# Refining a minibinder against an Alicyclobacillus MarR-type protein

The target, an HTH MarR-type domain-containing protein from Alicyclobacillus: MDNQELSAAEKVIAASQPTTDELAAEVNDLLPTMAAKLLDFIREVPGSEITLAQGFLLRHLQVHGPCTASNIGLMLGITSGSVTSLTKRLMTKGLLQRTKDPEDGRVHWFSLTRAGEAAAQQVALHRQKEWKRLVEKLGVSRTLEAMQLMKDTIQILNDMT

The 72-residue starting binder: SRKEELKEYIRSGLKEVLGEKGDSDKLKKEFVKFFDKEVEKAKDDDELEDVEFFFGQVKQFLSIFFKKKKNQ

The two are predicted to dock like this:
């Protein structure tokens, strides 16, 4: 191989690399695909008695304690009507209980029952098992690299605002 | 219907976060396509509730990338 052949090969390699605009377009296309795959991945439910939203609420209450309907709506990103429906279903299942605020009778606090604590723990164990399977397939080294890239990206985005 | 109400809710939320022009318009169309499909696939109120919840998470996530105001 002479220098001219290497130069031609270098030009071909450079011409085959995506531009910044092309990469930005691919990222935009990738986001909905990643959301779809993530939804499918986390939607696997042990026993199918606890929805995804219900599981997130139970875990939140387990970690952070009682919260109001307004807190639930903000945390889950759902409407107040959906909060009412979701919490009513969990109370019917005996996993959630509601008490009135002693200083404002229009405010209700939601907390876990003993059965709710157990259900929250099962959600946590199932979620950990699912993530463990993904880590095993990806490998520890690649997972650490991916986590570092995510952290770096978050820092860059924070600095740009 | 509840499905149509949820689809409109999702469209409104995506418009709020992504705006209406440029590269965000293509991204918005892809998310609308995805969520319309998920809403239509939902068999009952529990599955609709999960779609709404997931959209809430996606909307919050997208706000990190596309937020122009500091009121969040």

The binder's helix 2 lies along target residues L31 to R43. Helix 3 reaches the hydrophobic patch around target L52 and F56, the loop bearing target I78 and T79, and the helix running from target S82 to R89.

All structures and outcomes here come from computation, not measurement. Each step edits the current lead, initially the starting binder, and is compared with it. Residues are the binder's unless marked as the target's.

## Helix 2 and the start of helix 3

Step 1 is F31Y+D45Y+E49G. F31 rests on target L31, P32 and A35, D45 pairs with target R89, and E49 hydrogen-bonds to the backbone of target L86. Predicted binding is weaker. No reliable pose emerges; a buried hydroxyl, a lost salt bridge or a helix-loosening glycine could each contribute.

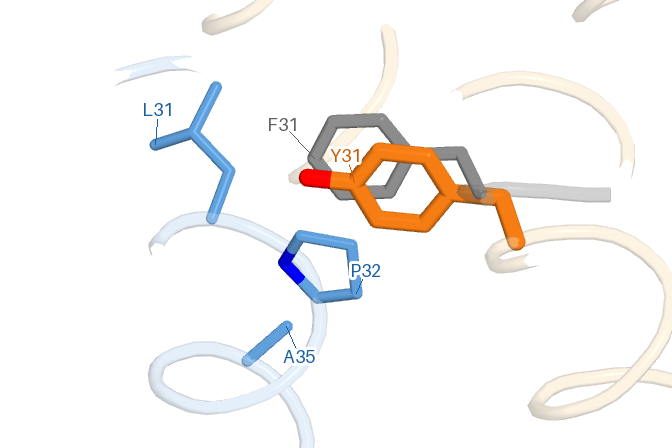
F31Y beside target L31, P32 and A35, with the old side chain gray, the new one orange and the target blue. These views use one predicted model apiece and draw its polar contacts as dashes; only those that persist from model to model count as bonds in the text.

Step 2, E30R+F34K+E49D, changes residues that touch target P32, A36 with L39, and L86, respectively. The result is weaker predicted binding. Placement is uncertain, but lysine plausibly suits F34's nonpolar surroundings poorly.

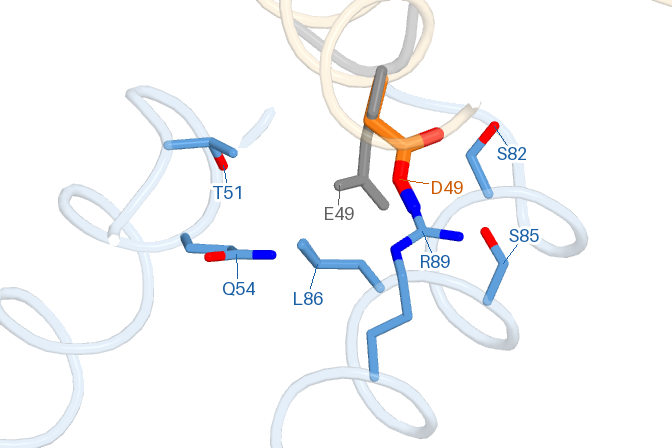
E49D near target S82, S85, L86 and R89.

Step 3 tries D50T+Q57M+K70M. D50 hydrogen-bonds to target T51 and the backbone of target L52 and A53, Q57 to the backbone of target M75 and L76, and K70 has no lasting partner. Predicted binding is about level, and the lead stays. Those bonds disappear, but T50 still leans on target L52 and F54 gains target L38, which may compensate.

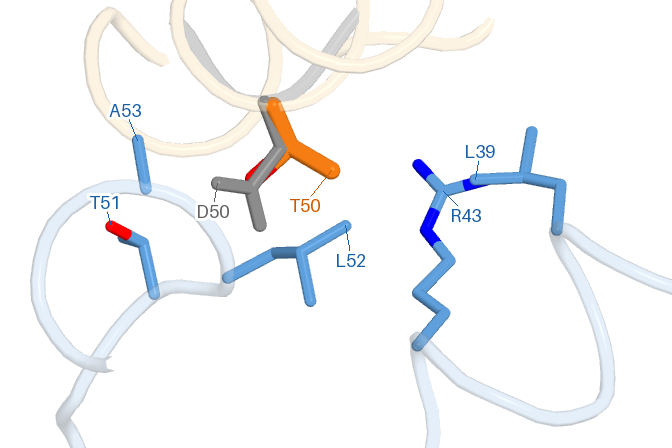
D50T with target T51, L52 and A53.

In step 4, S12A+V51I+F66Y alters three residues with no steady hold on the target. Predicted binding hardly moves, so none is kept. Y66 hydrogen-bonds to target N28 and I51 grazes target R43, while D46 stops packing against target R89, perhaps an even trade.

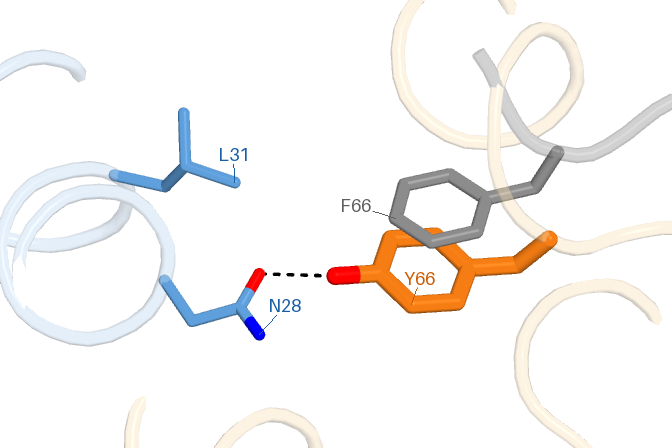
F66Y near target N28 and L31.

Step 5 brings E38Q+E49I+D50S. E38 forms a salt bridge with target R43 but sits near target D40, while E49 and D50 hold target L86 and T51 to A53. Predicted binding is much stronger, and this becomes the current lead. Q38 hydrogen-bonds to target R43, I49 packs against target S82 and S85, and S50 preserves the aspartate's hydrogen bonds. Shedding three negative charges may ease repulsion and the cost of burial, though no single edit can be credited.

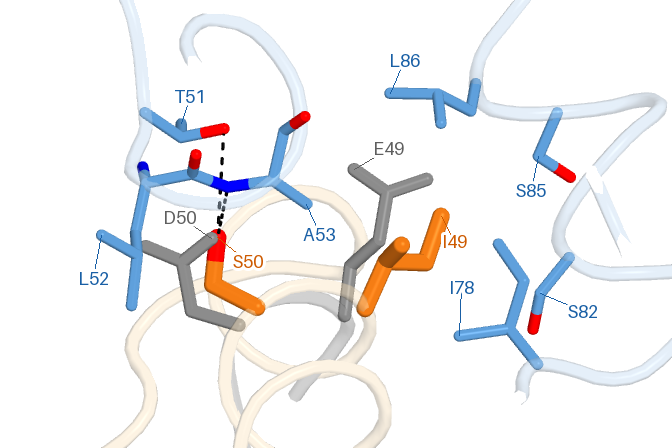
D50S+E49I among target T51, L52, A53, S82 and S85.

## The hydrophobic patch and the neighbouring loop

Step 6 is L27E+F53R+K68D. L27 covers target L31 and P32, F53 nestles among target L52, A53, F56 and L76, and K68 skims the target's C-terminus. Predicted binding becomes far weaker. The model finds no dependable pose, probably because two hydrophobic contacts now carry charges.

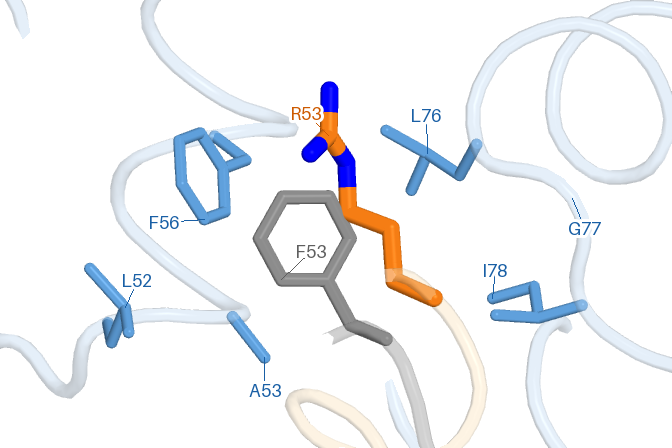
F53R beside target L52, A53, F56 and L76.

Step 7 combines E30D+G56A+Q60R+K70A. E30 touches target P32, G56 brushes target L76 and G77, and Q60 and K70 are free of steady contacts. With stronger predicted binding, all four edits enter the current lead. A56 packs on target G77, and R60 reaches the backbone of target L74 and M75. These gains, with alanine's preference for helices, may outweigh D30's closeness to target D29 and the loss of one E52 hydrogen bond.

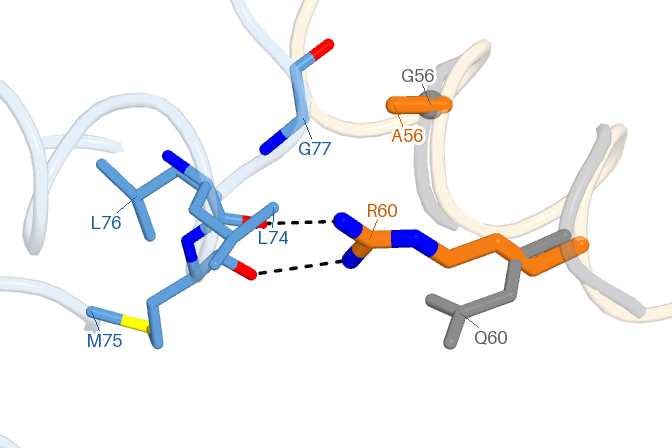
Q60R+G56A along target L74 to G77.

Step 8 applies D46E+E52M+R60Y+K68V. D46 pairs with target R89, E52 hydrogen-bonds to target S82 and the target T79 backbone, R60 holds target L74 and M75, and K68 grazes target T161. Predicted binding is much weaker. E46 keeps the salt bridge and V68 meets target M160, but the hydrogen bonds from positions 52 and 60 vanish, along with Q57's, which likely loosens the grip around the loop.

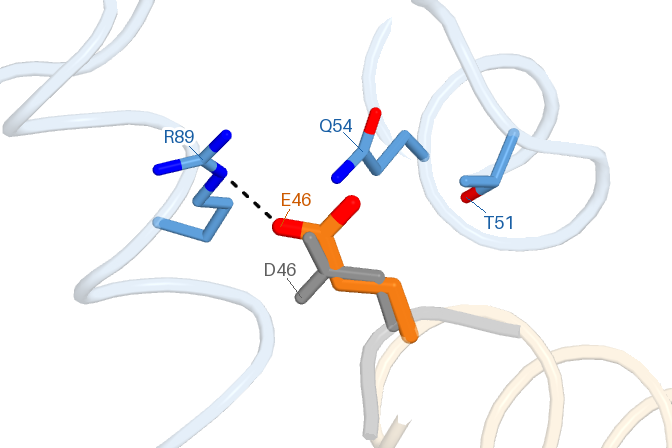
D46E near target T51, Q54 and R89.

## Around target L31 and A35

Step 9, L27E+F61Y+L62Y+F66Y, centres on one cluster. L27 lies against target N28, L31 and P32, F61 against target L31, and L62 and F66 lightly touch target L31 and N28, respectively. The set gives far weaker predicted binding. Y62 reaches target L31, but E27 and Y61 both leave it, suggesting that this surface wants nonpolar partners.

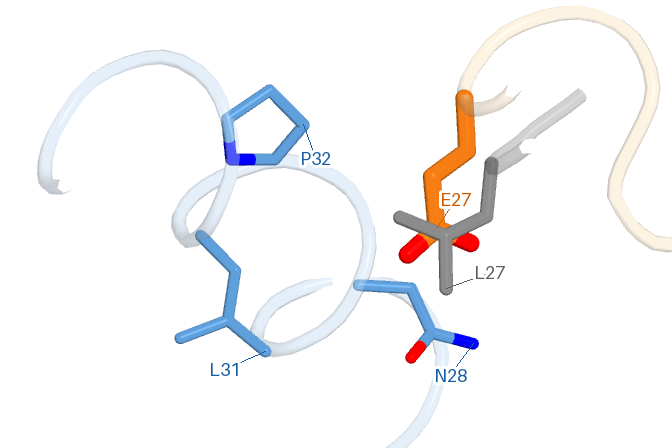
L27E beside target N28, L31 and P32.

Step 10 makes L27E+F53K+F61W, replacing two partners of target L31 and the ring beside target F56. Predicted binding turns out much weaker. No trustworthy pose forms, and charge at positions 27 and 53 is again the likely burden.

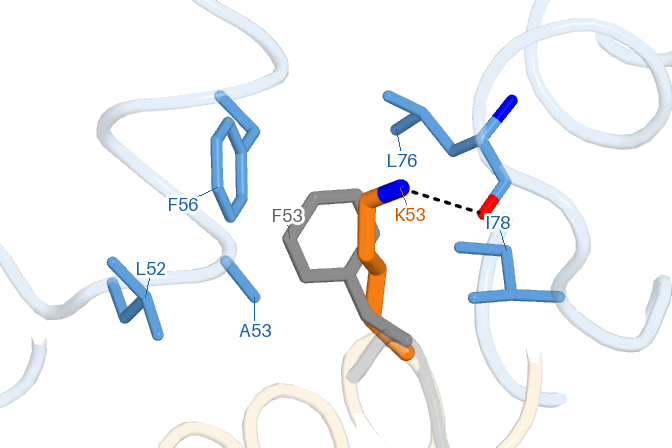
F53K among target L52, A53, F56 and L76.

Step 11 is F34M+F54L+A56T+F61D. F34 covers target A35 and A36, F54 spans target A35, L39 and L52, A56 meets target G77, and F61 meets target L31. Far weaker binding is predicted. T56 adds a hydrogen bond to target G77, but M34 and L54 cover less, D61 loses contact, and packing on target L157 goes. Removing three rings probably leaves too little hydrophobic contact.

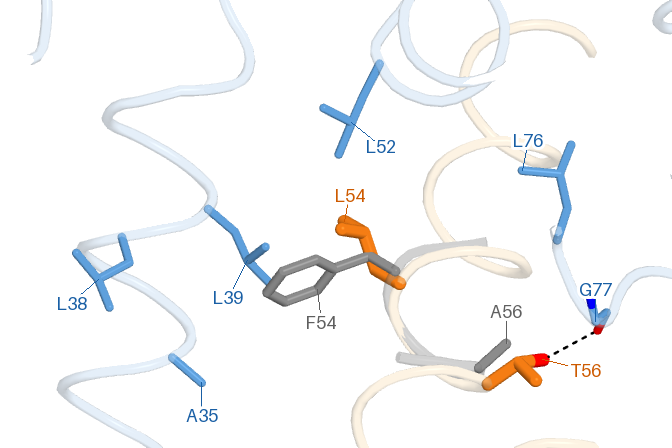
F54L+A56T with target A35, L39, L52 and G77.

For step 12, the edits are K26L+L27I+V58E+K68R. K26 pairs with target D29 next to L27's patch, while V58 and K68 just reach target A35 and T161. Predicted binding ends up much weaker. With no settled pose the cause is unclear, though E58 would put charge near a nonpolar surface.

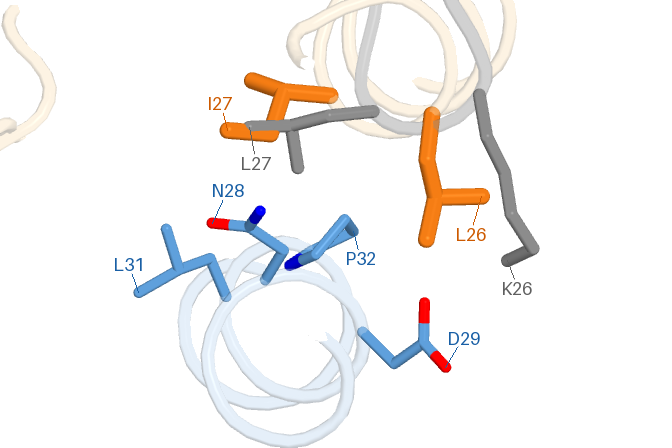
L27I+K26L overlaid on the lead's pose, near target N28, D29, L31 and P32.

## Across both contact helices

Step 13 introduces L27A+D30E+I49L+F65L. L27 and D30 share target P32, I49 sits on target S82 and S85, and F65 on target L157. Predicted binding is weaker. L49 shifts to target S82 and L86, and E30 and L65 keep their packing, but A27 only skims target N28 and P32. Alanine is probably too short here.

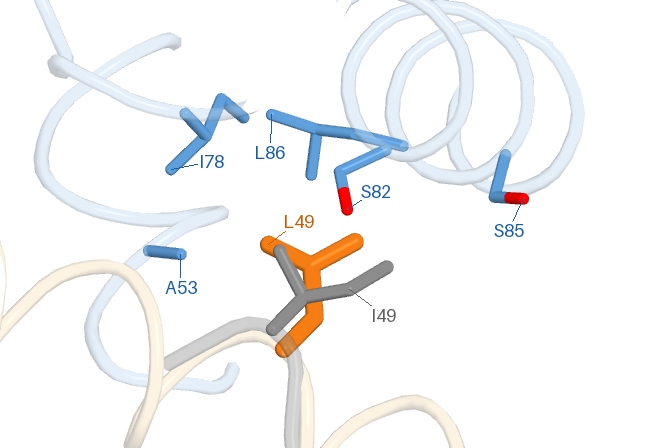
I49L beside target S82, S85 and L86.

Step 14 restores three starting residues with D30E+Q38E+R60Q, where the lead touches target P32, L39 with R43, and L74 with M75. Predicted binding is essentially unchanged, and the lead stands. E38 regains its salt bridge, E30 no longer crowds target D29, and Q60 lacks the arginine's bonds. Either these effects offset one another or each is small.

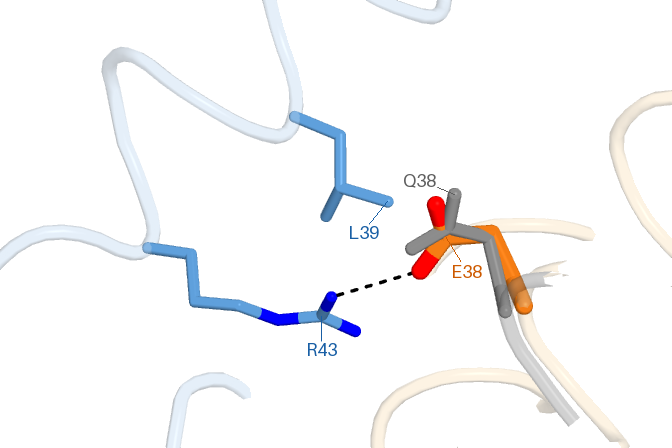
Q38E next to target L39 and R43.

Step 15 is F34L+E52D+F53M. F34 lies over target A35 and A36, E52 bonds to target T79 and S82, and F53 fills the patch at target F56. This time predicted binding is far weaker. L34 and M53 keep the same neighbours, though perhaps less snugly. D52 still touches target I78 but loses both hydrogen bonds, apparently for lack of reach.

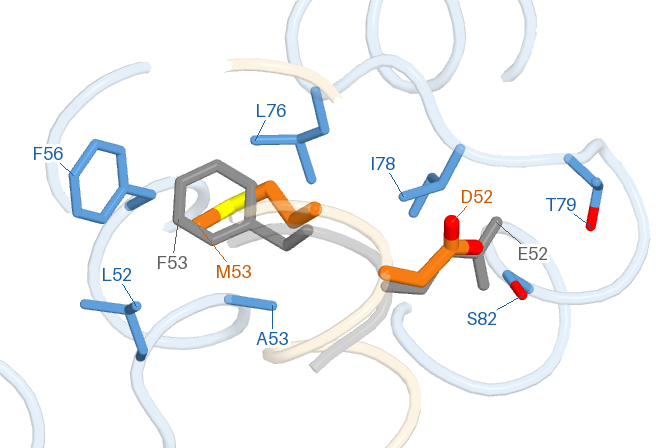
F53M+E52D with target L52, F56, L76, I78, T79 and S82.

Step 16, L27V+I49A+E52H, changes the residue on target L31 and both residues on target S82. Much weaker predicted binding follows. The pose is unresolved; smaller hydrophobic groups and the missing carboxylate may all matter.

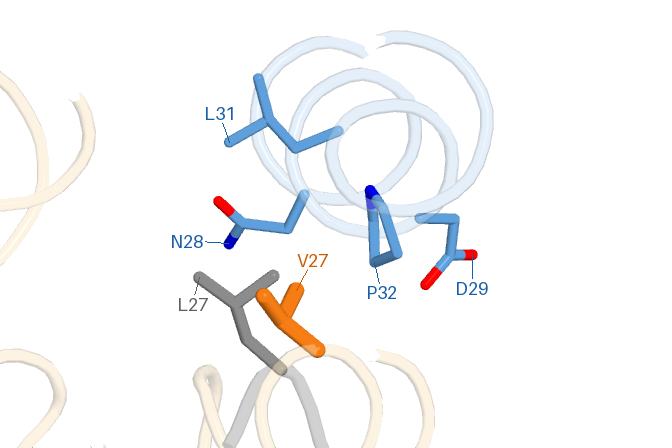
L27V near target N28, L31 and P32.

Step 17 tries Y9F+I49F+F61M+Q72V. Y9 brushes target G77 and T79, I49 rests on target S82 and S85, F61 on target L31, and Q72 has no regular partner. The variant's predicted binding is far weaker. It cannot be placed with confidence, so crowding by F49 is only one possibility.

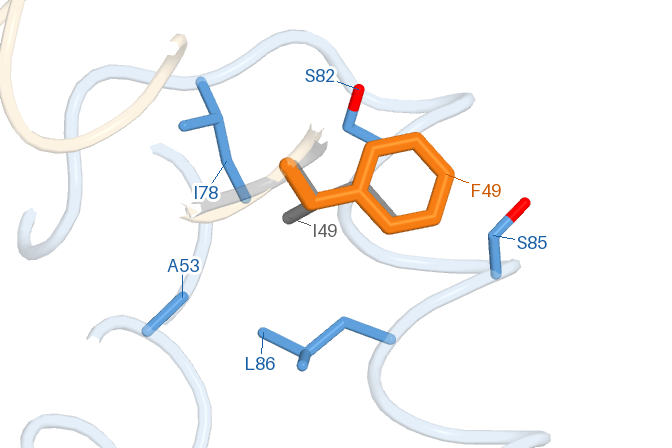
I49F beside target I78, S82, S85 and L86.

In step 18, R60I+L62E+K68L replaces the arginine bonded to target L74 and M75 and two residues grazing target L31 and T161. Predicted binding comes out weaker. I60 loses contact, L68 meets target M160, and F65 moves from target L157 to target V27. Since step 14 tolerates losing R60, E62's charge beside target L31 may contribute.

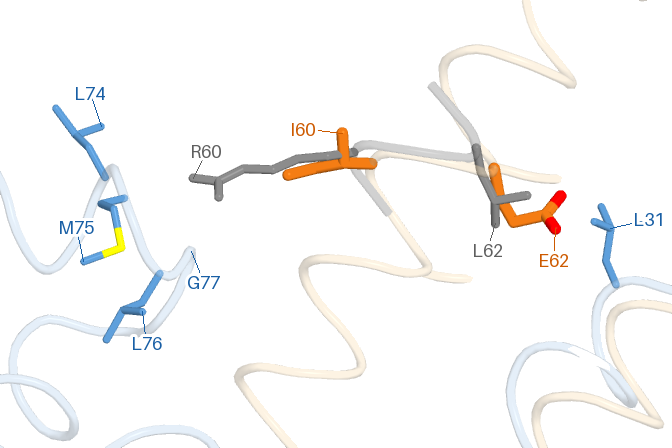
R60I+L62E with target L31, L74 and M75.

Step 19 is F34W+V58I+R60T. F34 covers target A35 and A36, V58 grazes target A35, and R60 holds the backbone of target L74 and M75. Predicted binding is much weaker. W34 adds target L39 while Q38 loses it, I58 changes little, and T60 loses contact. These changes do not readily explain so large a drop.

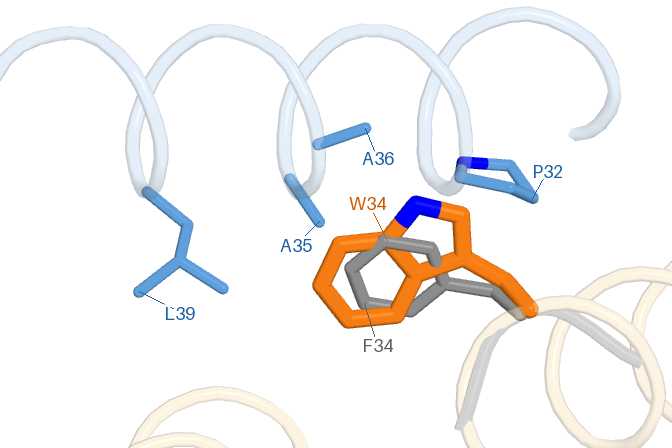
F34W over target A35, A36 and L39.

## What this target wants

The best design comes from step 7, and its predicted binding is far stronger than the starting binder's. It carries E30D+E38Q+E49I+D50S+G56A+Q60R+K70A: SRKEELKEYIRSGLKEVLGEKGDSDKLKKDFVKFFDKQVEKAKDDDELISVEFFFAQVKRFLSIFFKKKANQ

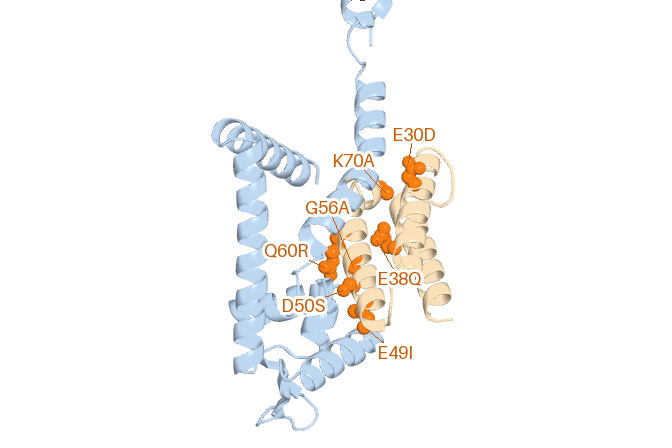
The final complex, with the target pale blue, the binder pale orange and side chains that differ from the start as orange spheres.

Because edits come in groups, preferences at single positions are inferences. The predictions favor a broad hydrophobic face: L27, F31 and F61 around target L31, F34 and F54 around target A35, F53 against target L52, F56 and L76, and I64 and F65 on target L157.

Along helix 3, they favor uncharged I49 and hydrogen-bonding S50, a small alanine at 56, an acidic residue at 46 facing target R89, and a glutamate at 52 long enough to reach target T79 and S82. Positions 30, 38 and 60 appear more flexible, accepting aspartate or glutamate, glutamine or glutamate, and arginine or glutamine, respectively.

The predictions argue against adding charge to the hydrophobic face, shortening L27, replacing its phenylalanines or giving up E52's hydrogen bonds. An extra contact at the edge does not appear to repay such losses.